Client: The target is the DUF2171 domain-containing protein from Streptomyces: MTDERPPIGETVRDEETGRVGEVTGHHGRYVQLRPLLGGREWDAEPARLRQVSTTELLSARVAALNSLTRRTSST

The starting nanobody, numbered sequentially along its chain, is: QVQLVESGGGLVQAGGSLRLSCAASGSTTHIGGYGWYRQAPGKQRDFLAVITRLGNAAYADSVKGRFTISRDNAKNTAYLQMNSLKVEDTAVYYCAALVYTDRDRLYWGQGTQVTVSS

A model of the two together, with the target as the first chain:
């Protein structure tokens, strides 16, 4: 079978979830993705993945970090 | 509209340290973050680290624990502290600034050469 899944190490947008992730593996017909800040991986169908530009990727990394800092402490 | 100037590159022995600086000038009000990248000859430009305006940072796995990104908001300057340098760290190092205006834009510095000798 011709493998049209993005190679391990590539960063892509999962168009179904709107999430940007790094390819960590291939799991059957699915592409296994890791969140930019680490954490639980998810599987995505290759057809829903889109390559991201360097600008888009850095923007996504900054947005992920900003989401982390917007959690306010109650005390 | 934003100009970035890297400095601090040079020749260093393996196991050594270097600190790179990236001074931003021009329309710096909308810089949302800085990134560091590197490119070895014949290779793609690789992401190393990013820091936000609030000081939160993330790193590529290949440099985590050895490299530290920081910034001084008053000076509009980002830094990359590189420790435990290896020959494979030899590359041109680029600073990038993410600028928020009508569209996110990425501005690049000219690059600074880092050479790690064995």
């Amino acid at each position: 079978m011709t493998d049209e899944r993005p190679p391990i190490g590539e960063t892509v947008r999962d168009e179904e979830t709107g999430r940007v992730g790094e390819v960590t593996g291939h799991h059957g017909r699915y592409v296994q993705l890791r969140p930019l800040l680490g954490g639980r991986e998810w599987d995505a169908e290759p057809a829903r993945l889109r390559q991201v530009s360097t600008t888009e990727l850095l923007s996504a990394r900054v947005a992920a970090l900003n989401s982390l800092t917007r959690r306010t402490s109650s005390t | 509209q934003v100009q970035l100037v890297e400095s601090g590159g040079g020749l260093v022995q393996a196991g050594g340290s270097l600190r790179l600086s990236c001074a931003a000038s021009g329309s710096t009000t909308h810089i949302g973050g800085y990134g560091w990248y590197r490119q070895a000859p014949g290779k793609q430009r690789d992401f190393l680290a990013v820091i936000t305006r609030l000081g939160n940072a993330a790193y590529a796995d290949s440099v985590k624990g050895r490299f530290t990104i920081s910034r001084d908001n008053a000076k509009n300057t980002a830094y990359l502290q590189m420790n435990s340098l290896k020959v494979e760290d030899t590359a041109v190092y680029y600073c990038a600034a993410l600028v928020y205006t009508d569209r996110d834009r990425l501005y690049w510095g000219q690059g600074t050469q880092v050479t790690v000798s064995s």

Consultant: All structures and binding effects here are inferred by computation rather than observed.

Client: Good or bad for binding: A58->L in the binder's CDR2?

Consultant: Good, by prediction, and this variant becomes the reference. Alanine rests against only the target's L65, whereas leucine also reaches its L37 and R61. The larger nonpolar side chain probably fills space that alanine leaves open.

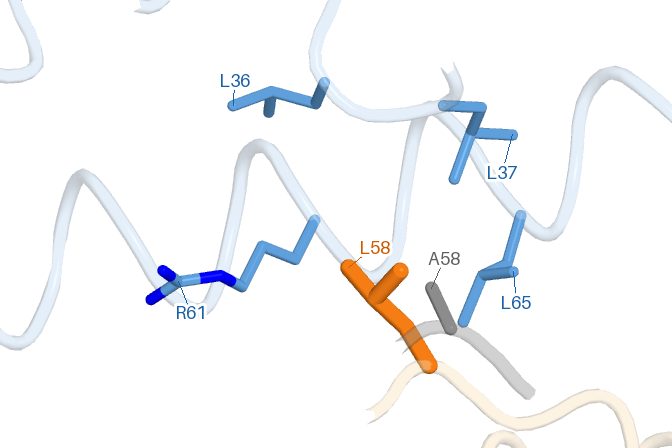
A58->L beside target L36, L37, R61 and L65, with the old side chain gray, the new one orange and target residues blue. Only one of the repeated predictions is pictured each time, with dashes for its possible hydrogen bonds; the text goes by what most predictions agree on, which may be fewer bonds.

Client: Is it correct that the L106->G variant, in CDR3, outperforms the reference?

Consultant: Incorrect; it is predicted to underperform. Leucine lies against target T54 and T55, while glycine only grazes T55. Binder D104 gains packing with target S59, but binder Y37, V50 and N56 lose theirs with target T54, L58 and L65, respectively. Removing this side chain seems to loosen the wider interface.

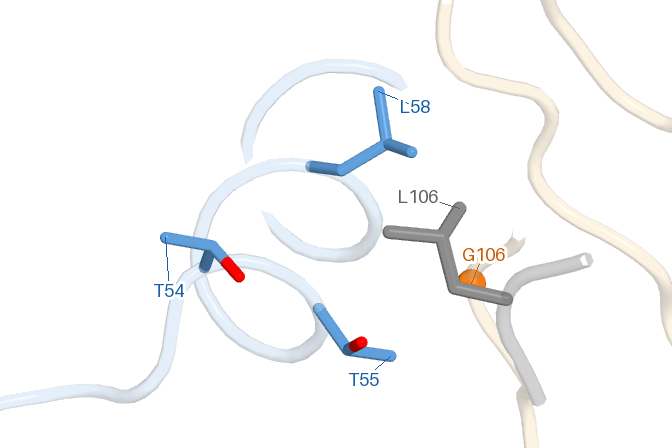
L106->G beside target T54, T55 and L58.

Client: Does D104->R in CDR3 lose or gain affinity?

Consultant: Neither, as modelled, so D104 stays. Both residues hydrogen-bond to target S59, and arginine adds packing against S59 and T55 to no evident benefit. The sign of the charge appears to matter little here.

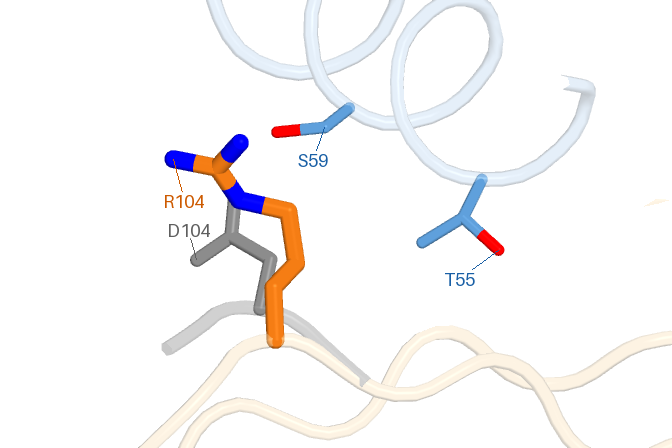
D104->R beside target T55 and S59.

Client: Does the T52->P variant, in CDR2, retain less affinity than the reference?

Consultant: Yes, far less is predicted. Threonine sits against V62 and L65 on the target's helix, and the proline variant has no reliable placement. Proline restricts the backbone and removes its amide hydrogen, which may distort the loop.

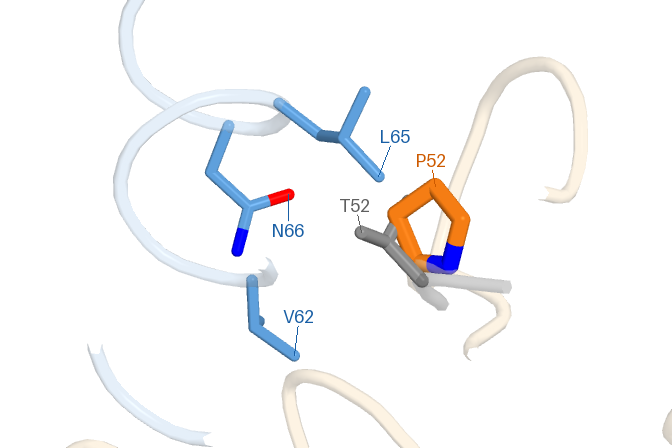
T52->P beside target V62, L65 and N66.

Client: Good or bad for binding: G32->K in CDR1?

Consultant: Good in the predictions, so K32 joins L58 in the binder as the new reference. Glycine and lysine both merely brush target V62, so the contacts don't explain the gain.

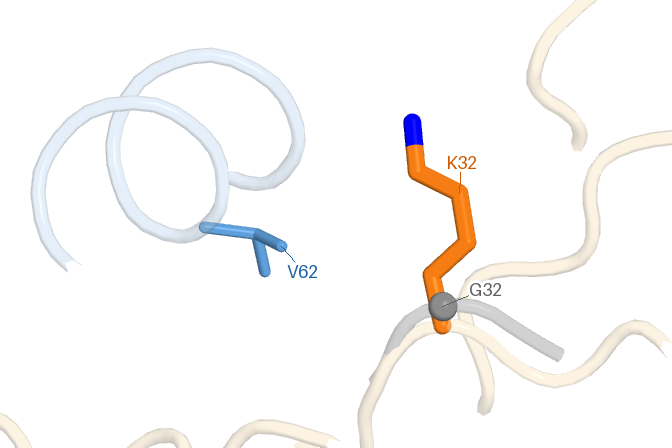
G32->K beside target V62.

Client: Is it correct to say that L58->K in the binder outperforms this reference?

Consultant: Incorrect; its computed binding is far worse. Leucine nestles against target L37, R61 and L65, while lysine leaves the binding arrangement uncertain. A positive charge is probably unwelcome beside two leucines and an arginine.

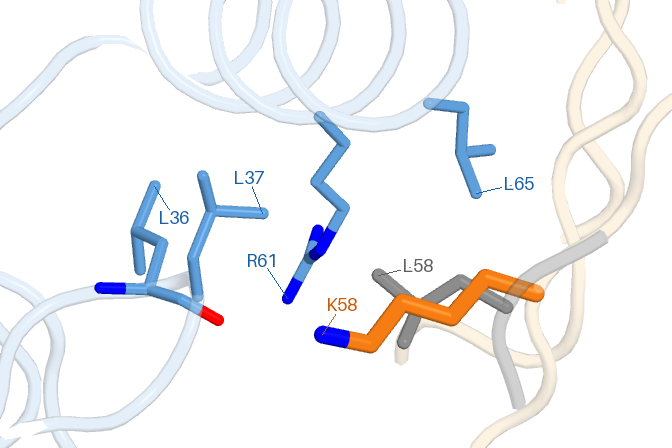
Binder L58->K beside target L36, L37, R61 and L65.

Client: Tell me whether N56->L in CDR2 loses or gains affinity.

Consultant: Neither gain nor loss is expected, and N56 is kept. Asparagine and leucine each lean on target L65, so a more hydrophobic side chain apparently adds little to that contact.

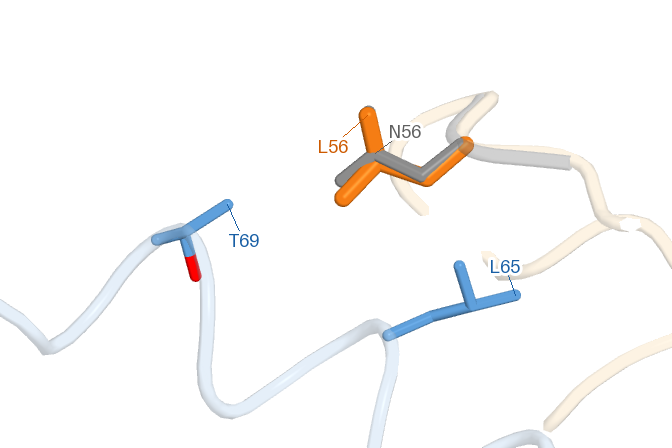
N56->L beside target L65 and T69.

Client: Does the binder retain less affinity with L106->F?

Consultant: Yes, much less, by prediction. Leucine's fit against target T54 and T55 gives way to a complex that cannot be modelled with confidence. Phenylalanine is also nonpolar, so its bulky, flat ring is the likely difficulty.

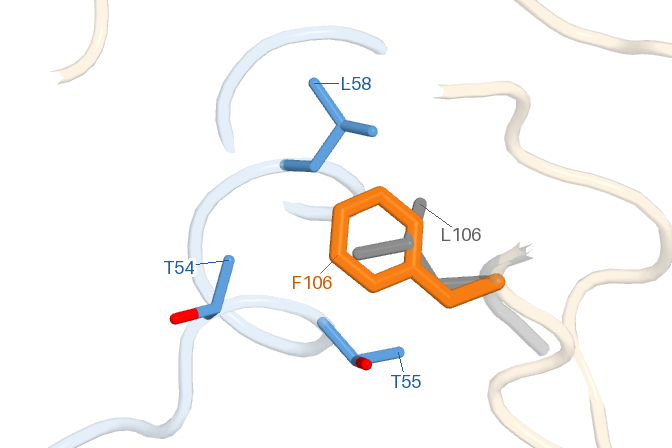
L106->F beside target T54, T55 and L58.

Client: Good or bad for binding: L98->F in CDR3?

Consultant: Very bad, as computed. Leucine meets L58, S59 and V62 on the target's helix, and no dependable pose emerges with phenylalanine. That space may be too snug for an aromatic ring.

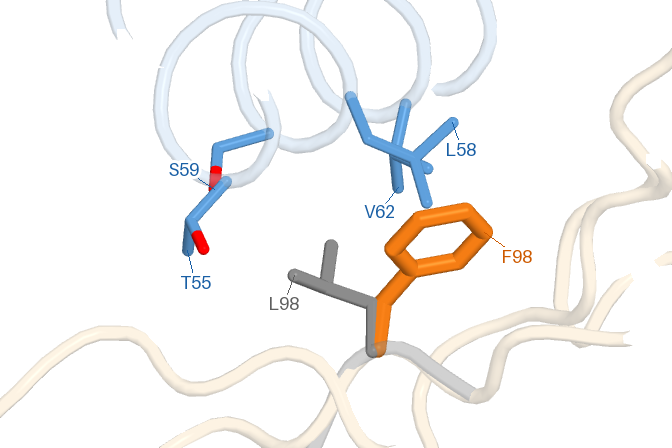
The L98->F variant laid onto the reference pose, with target T55, L58, S59 and V62.

Client: Is it correct that the binder with T52->K outperforms the reference?

Consultant: Incorrect; it is predicted to fall far short. Threonine contacts target V62 and L65, but the lysine variant finds no convincing position. A long, charged side chain plausibly suits this nonpolar patch poorly.

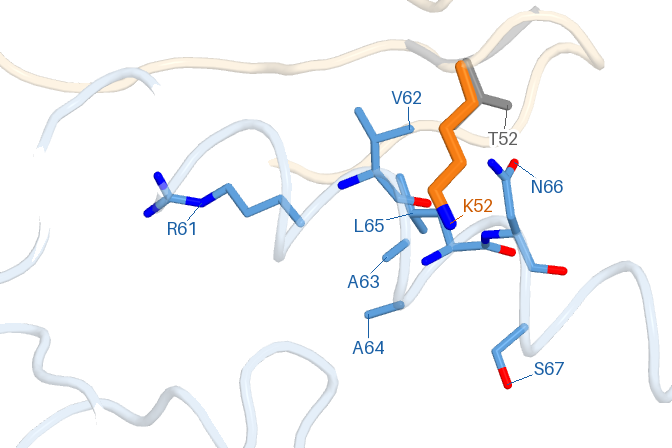
The T52->K variant overlaid on the reference pose, with target R61 through S67.

Client: Does the binder lose or gain affinity with L58->G?

Consultant: It loses a great deal of predicted affinity. Glycine gives up leucine's contacts with target L37 and R61 and scarcely reaches L65. A salt bridge appears between binder D61 and target R34, but it seems a poor substitute for the nonpolar packing.

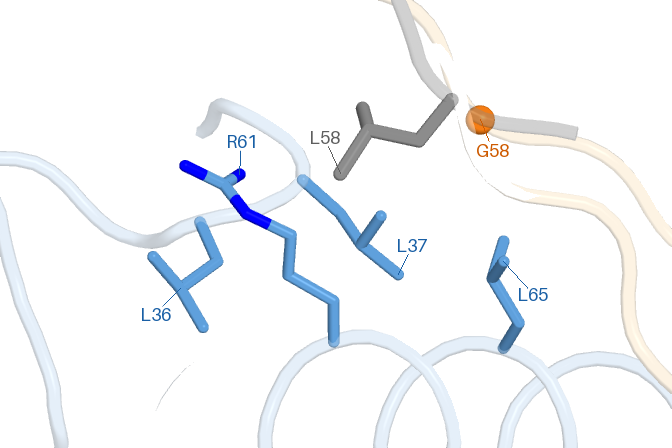
Binder L58->G beside target L36, L37, R61 and L65.

Client: Does the binder retain less affinity with T52->D?

Consultant: Yes, far less, as modelled. Where threonine lies against target V62 and L65, aspartate yields no trustworthy complex. The two are similar in size, so the cost may come from burying a charge or losing threonine's branched shape.

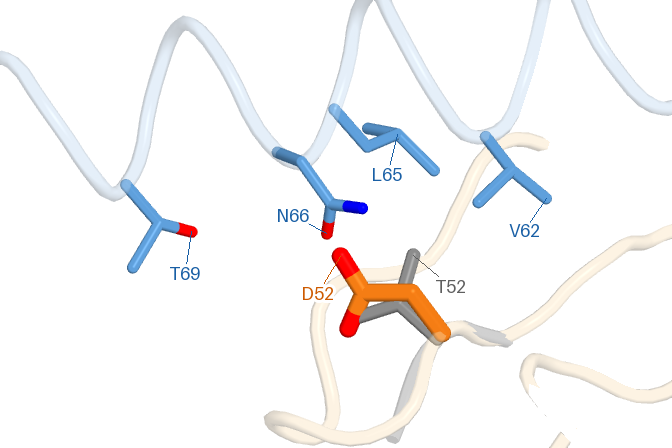
The T52->D variant laid onto the reference pose, with target V62, L65, N66 and T69.

Client: Good or bad for binding: the binder's N56->M replacement?

Consultant: Neither good nor bad in the predictions, so the reference stands. Methionine keeps asparagine's contact with target L65 and extends to L68. An added contact need not improve a design.

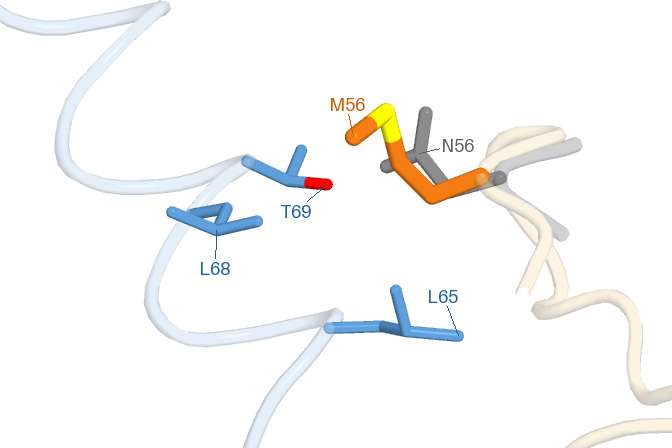
N56->M beside target L65, L68 and T69.

Client: Is it correct to say that T52->F in the binder outperforms the reference?

Consultant: Incorrect; it is expected to bind far more weakly. Threonine fits against target V62 and L65, whereas the phenylalanine variant cannot be placed reliably. Since a nonpolar ring fares badly too, size and shape probably matter here.

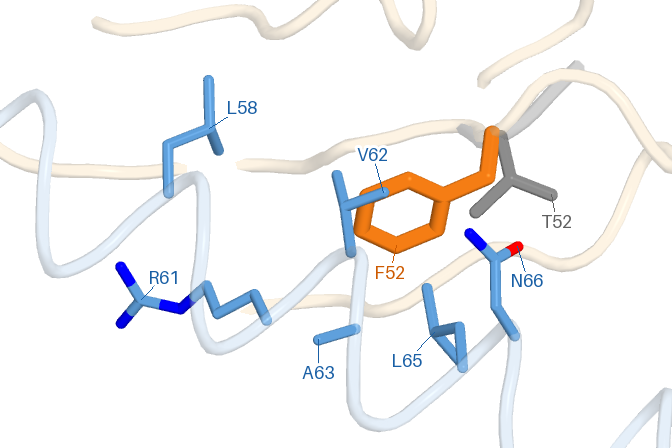
The T52->F variant overlaid on the reference pose, with target L58, R61, V62, A63, L65 and N66.

Client: Tell me whether the binder loses or gains affinity with L106->N.

Consultant: It loses heavily, by computation. The binder shifts on the target, and leucine's packing against target T54 and T55 is exchanged for a glancing touch on target L58. Asparagine is roughly leucine's size, which suggests that nonpolar character counts as well.

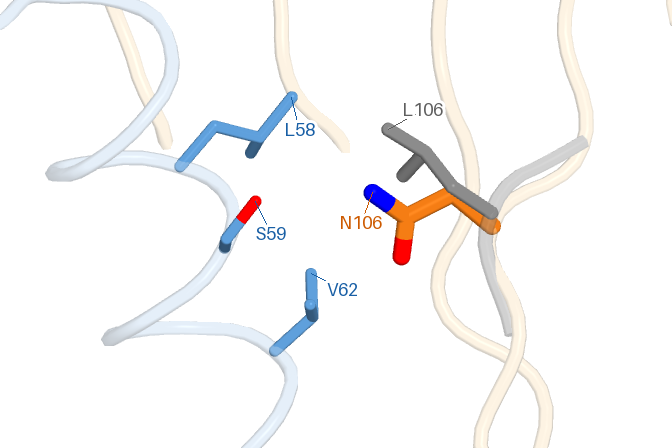
L106->N with the old binder laid onto the new pose, beside target L58, S59 and V62.

Client: Does the R105->L variant, in CDR3, retain less affinity than the reference?

Consultant: No, it is predicted to retain about the same, and R105 stays. Either side chain only skims target T55, which may explain the tolerance. Binder D61 gains a salt bridge to target R34 without a clear advantage.

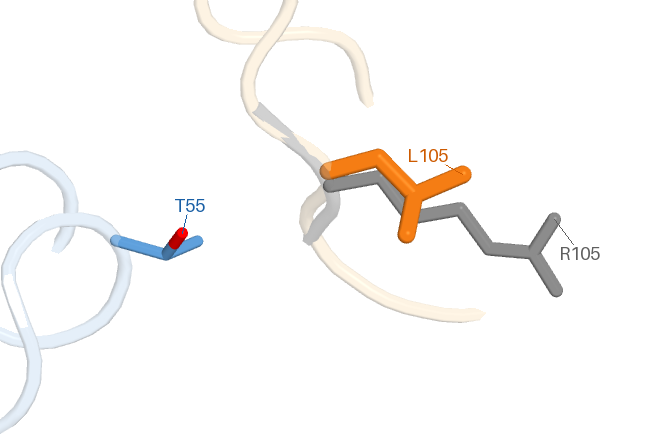
R105->L beside target T55.

Client: Good or bad for binding: L98->W in the binder?

Consultant: Very bad, as modelled. Leucine tucks against target L58, S59 and V62, while tryptophan leaves the pose unresolved. As with phenylalanine, excess bulk is the likely cause.

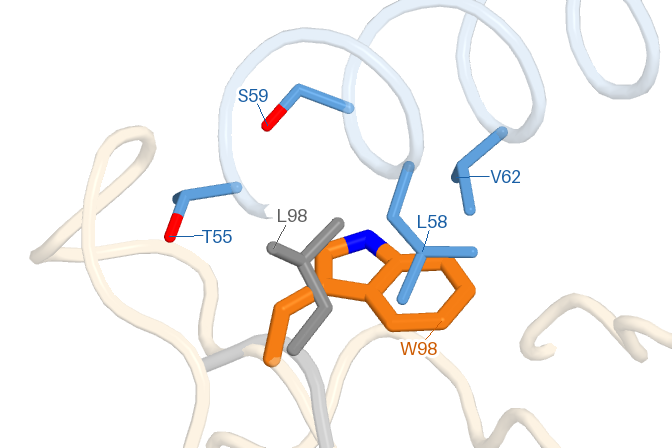
The L98->W variant laid onto the reference pose, with target T55, L58, S59 and V62.

Client: Is it correct that the V50->L variant, in CDR2, outperforms the reference?

Consultant: Incorrect; it underperforms in the predictions. Valine contacts target L58 and R61, and leucine adds V62 and L65, so the contacts alone don't explain the loss. The longer side chain might crowd binder neighbors that already cover those residues.

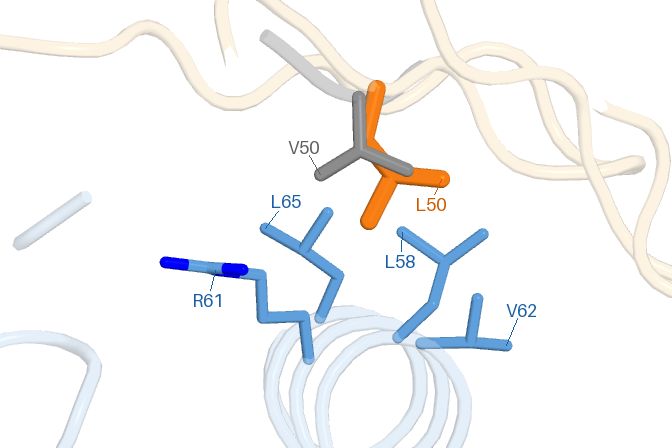
V50->L beside target L58, R61, V62 and L65.

Client: Which design is best overall?

Consultant: The one carrying A58->L and G32->K. It is predicted to bind far better than the start, with moderate confidence in its modelled interface. Its sequence is: QVQLVESGGGLVQAGGSLRLSCAASGSTTHIKGYGWYRQAPGKQRDFLAVITRLGNALYADSVKGRFTISRDNAKNTAYLQMNSLKVEDTAVYYCAALVYTDRDRLYWGQGTQVTVSS

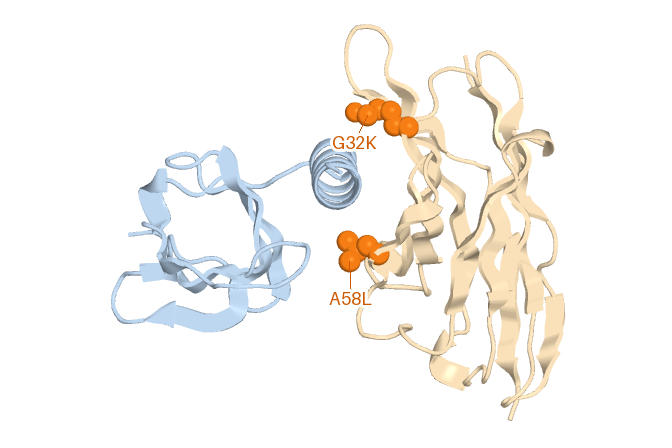
The whole final complex, with the target pale blue, the binder pale orange and the side chains changed by A58->L and G32->K as orange spheres.

Client: What does this target want from a binder?

Consultant: The predictions favor closely fitting, mostly nonpolar side chains along the target's helical surface from T54 to T69. In CDR2, that means leucine at 58 to span target L37, R61 and L65, valine over leucine at 50, and compact threonine at 52 against target V62 and L65. In CDR3, it means leucine at 98 against target L58, S59 and V62, and at 106 against target T54 and T55. In CDR1, lysine is favored over glycine at 32, for reasons that remain unclear.

Binder Y37 and W108 also meet target T54, binder F47 meets target L58 and R61, and binder L54 meets target T69, though no variant tests them. Binder positions 56, 104 and 105 accept the replacements tried without improving, and both residues at 104 keep the hydrogen bond to target S59.

On the binder, the predictions argue against aromatic rings at 52, 98 and 106, charged residues or proline at 52, lysine at 58, glycine at 58 or 106, and asparagine at 106.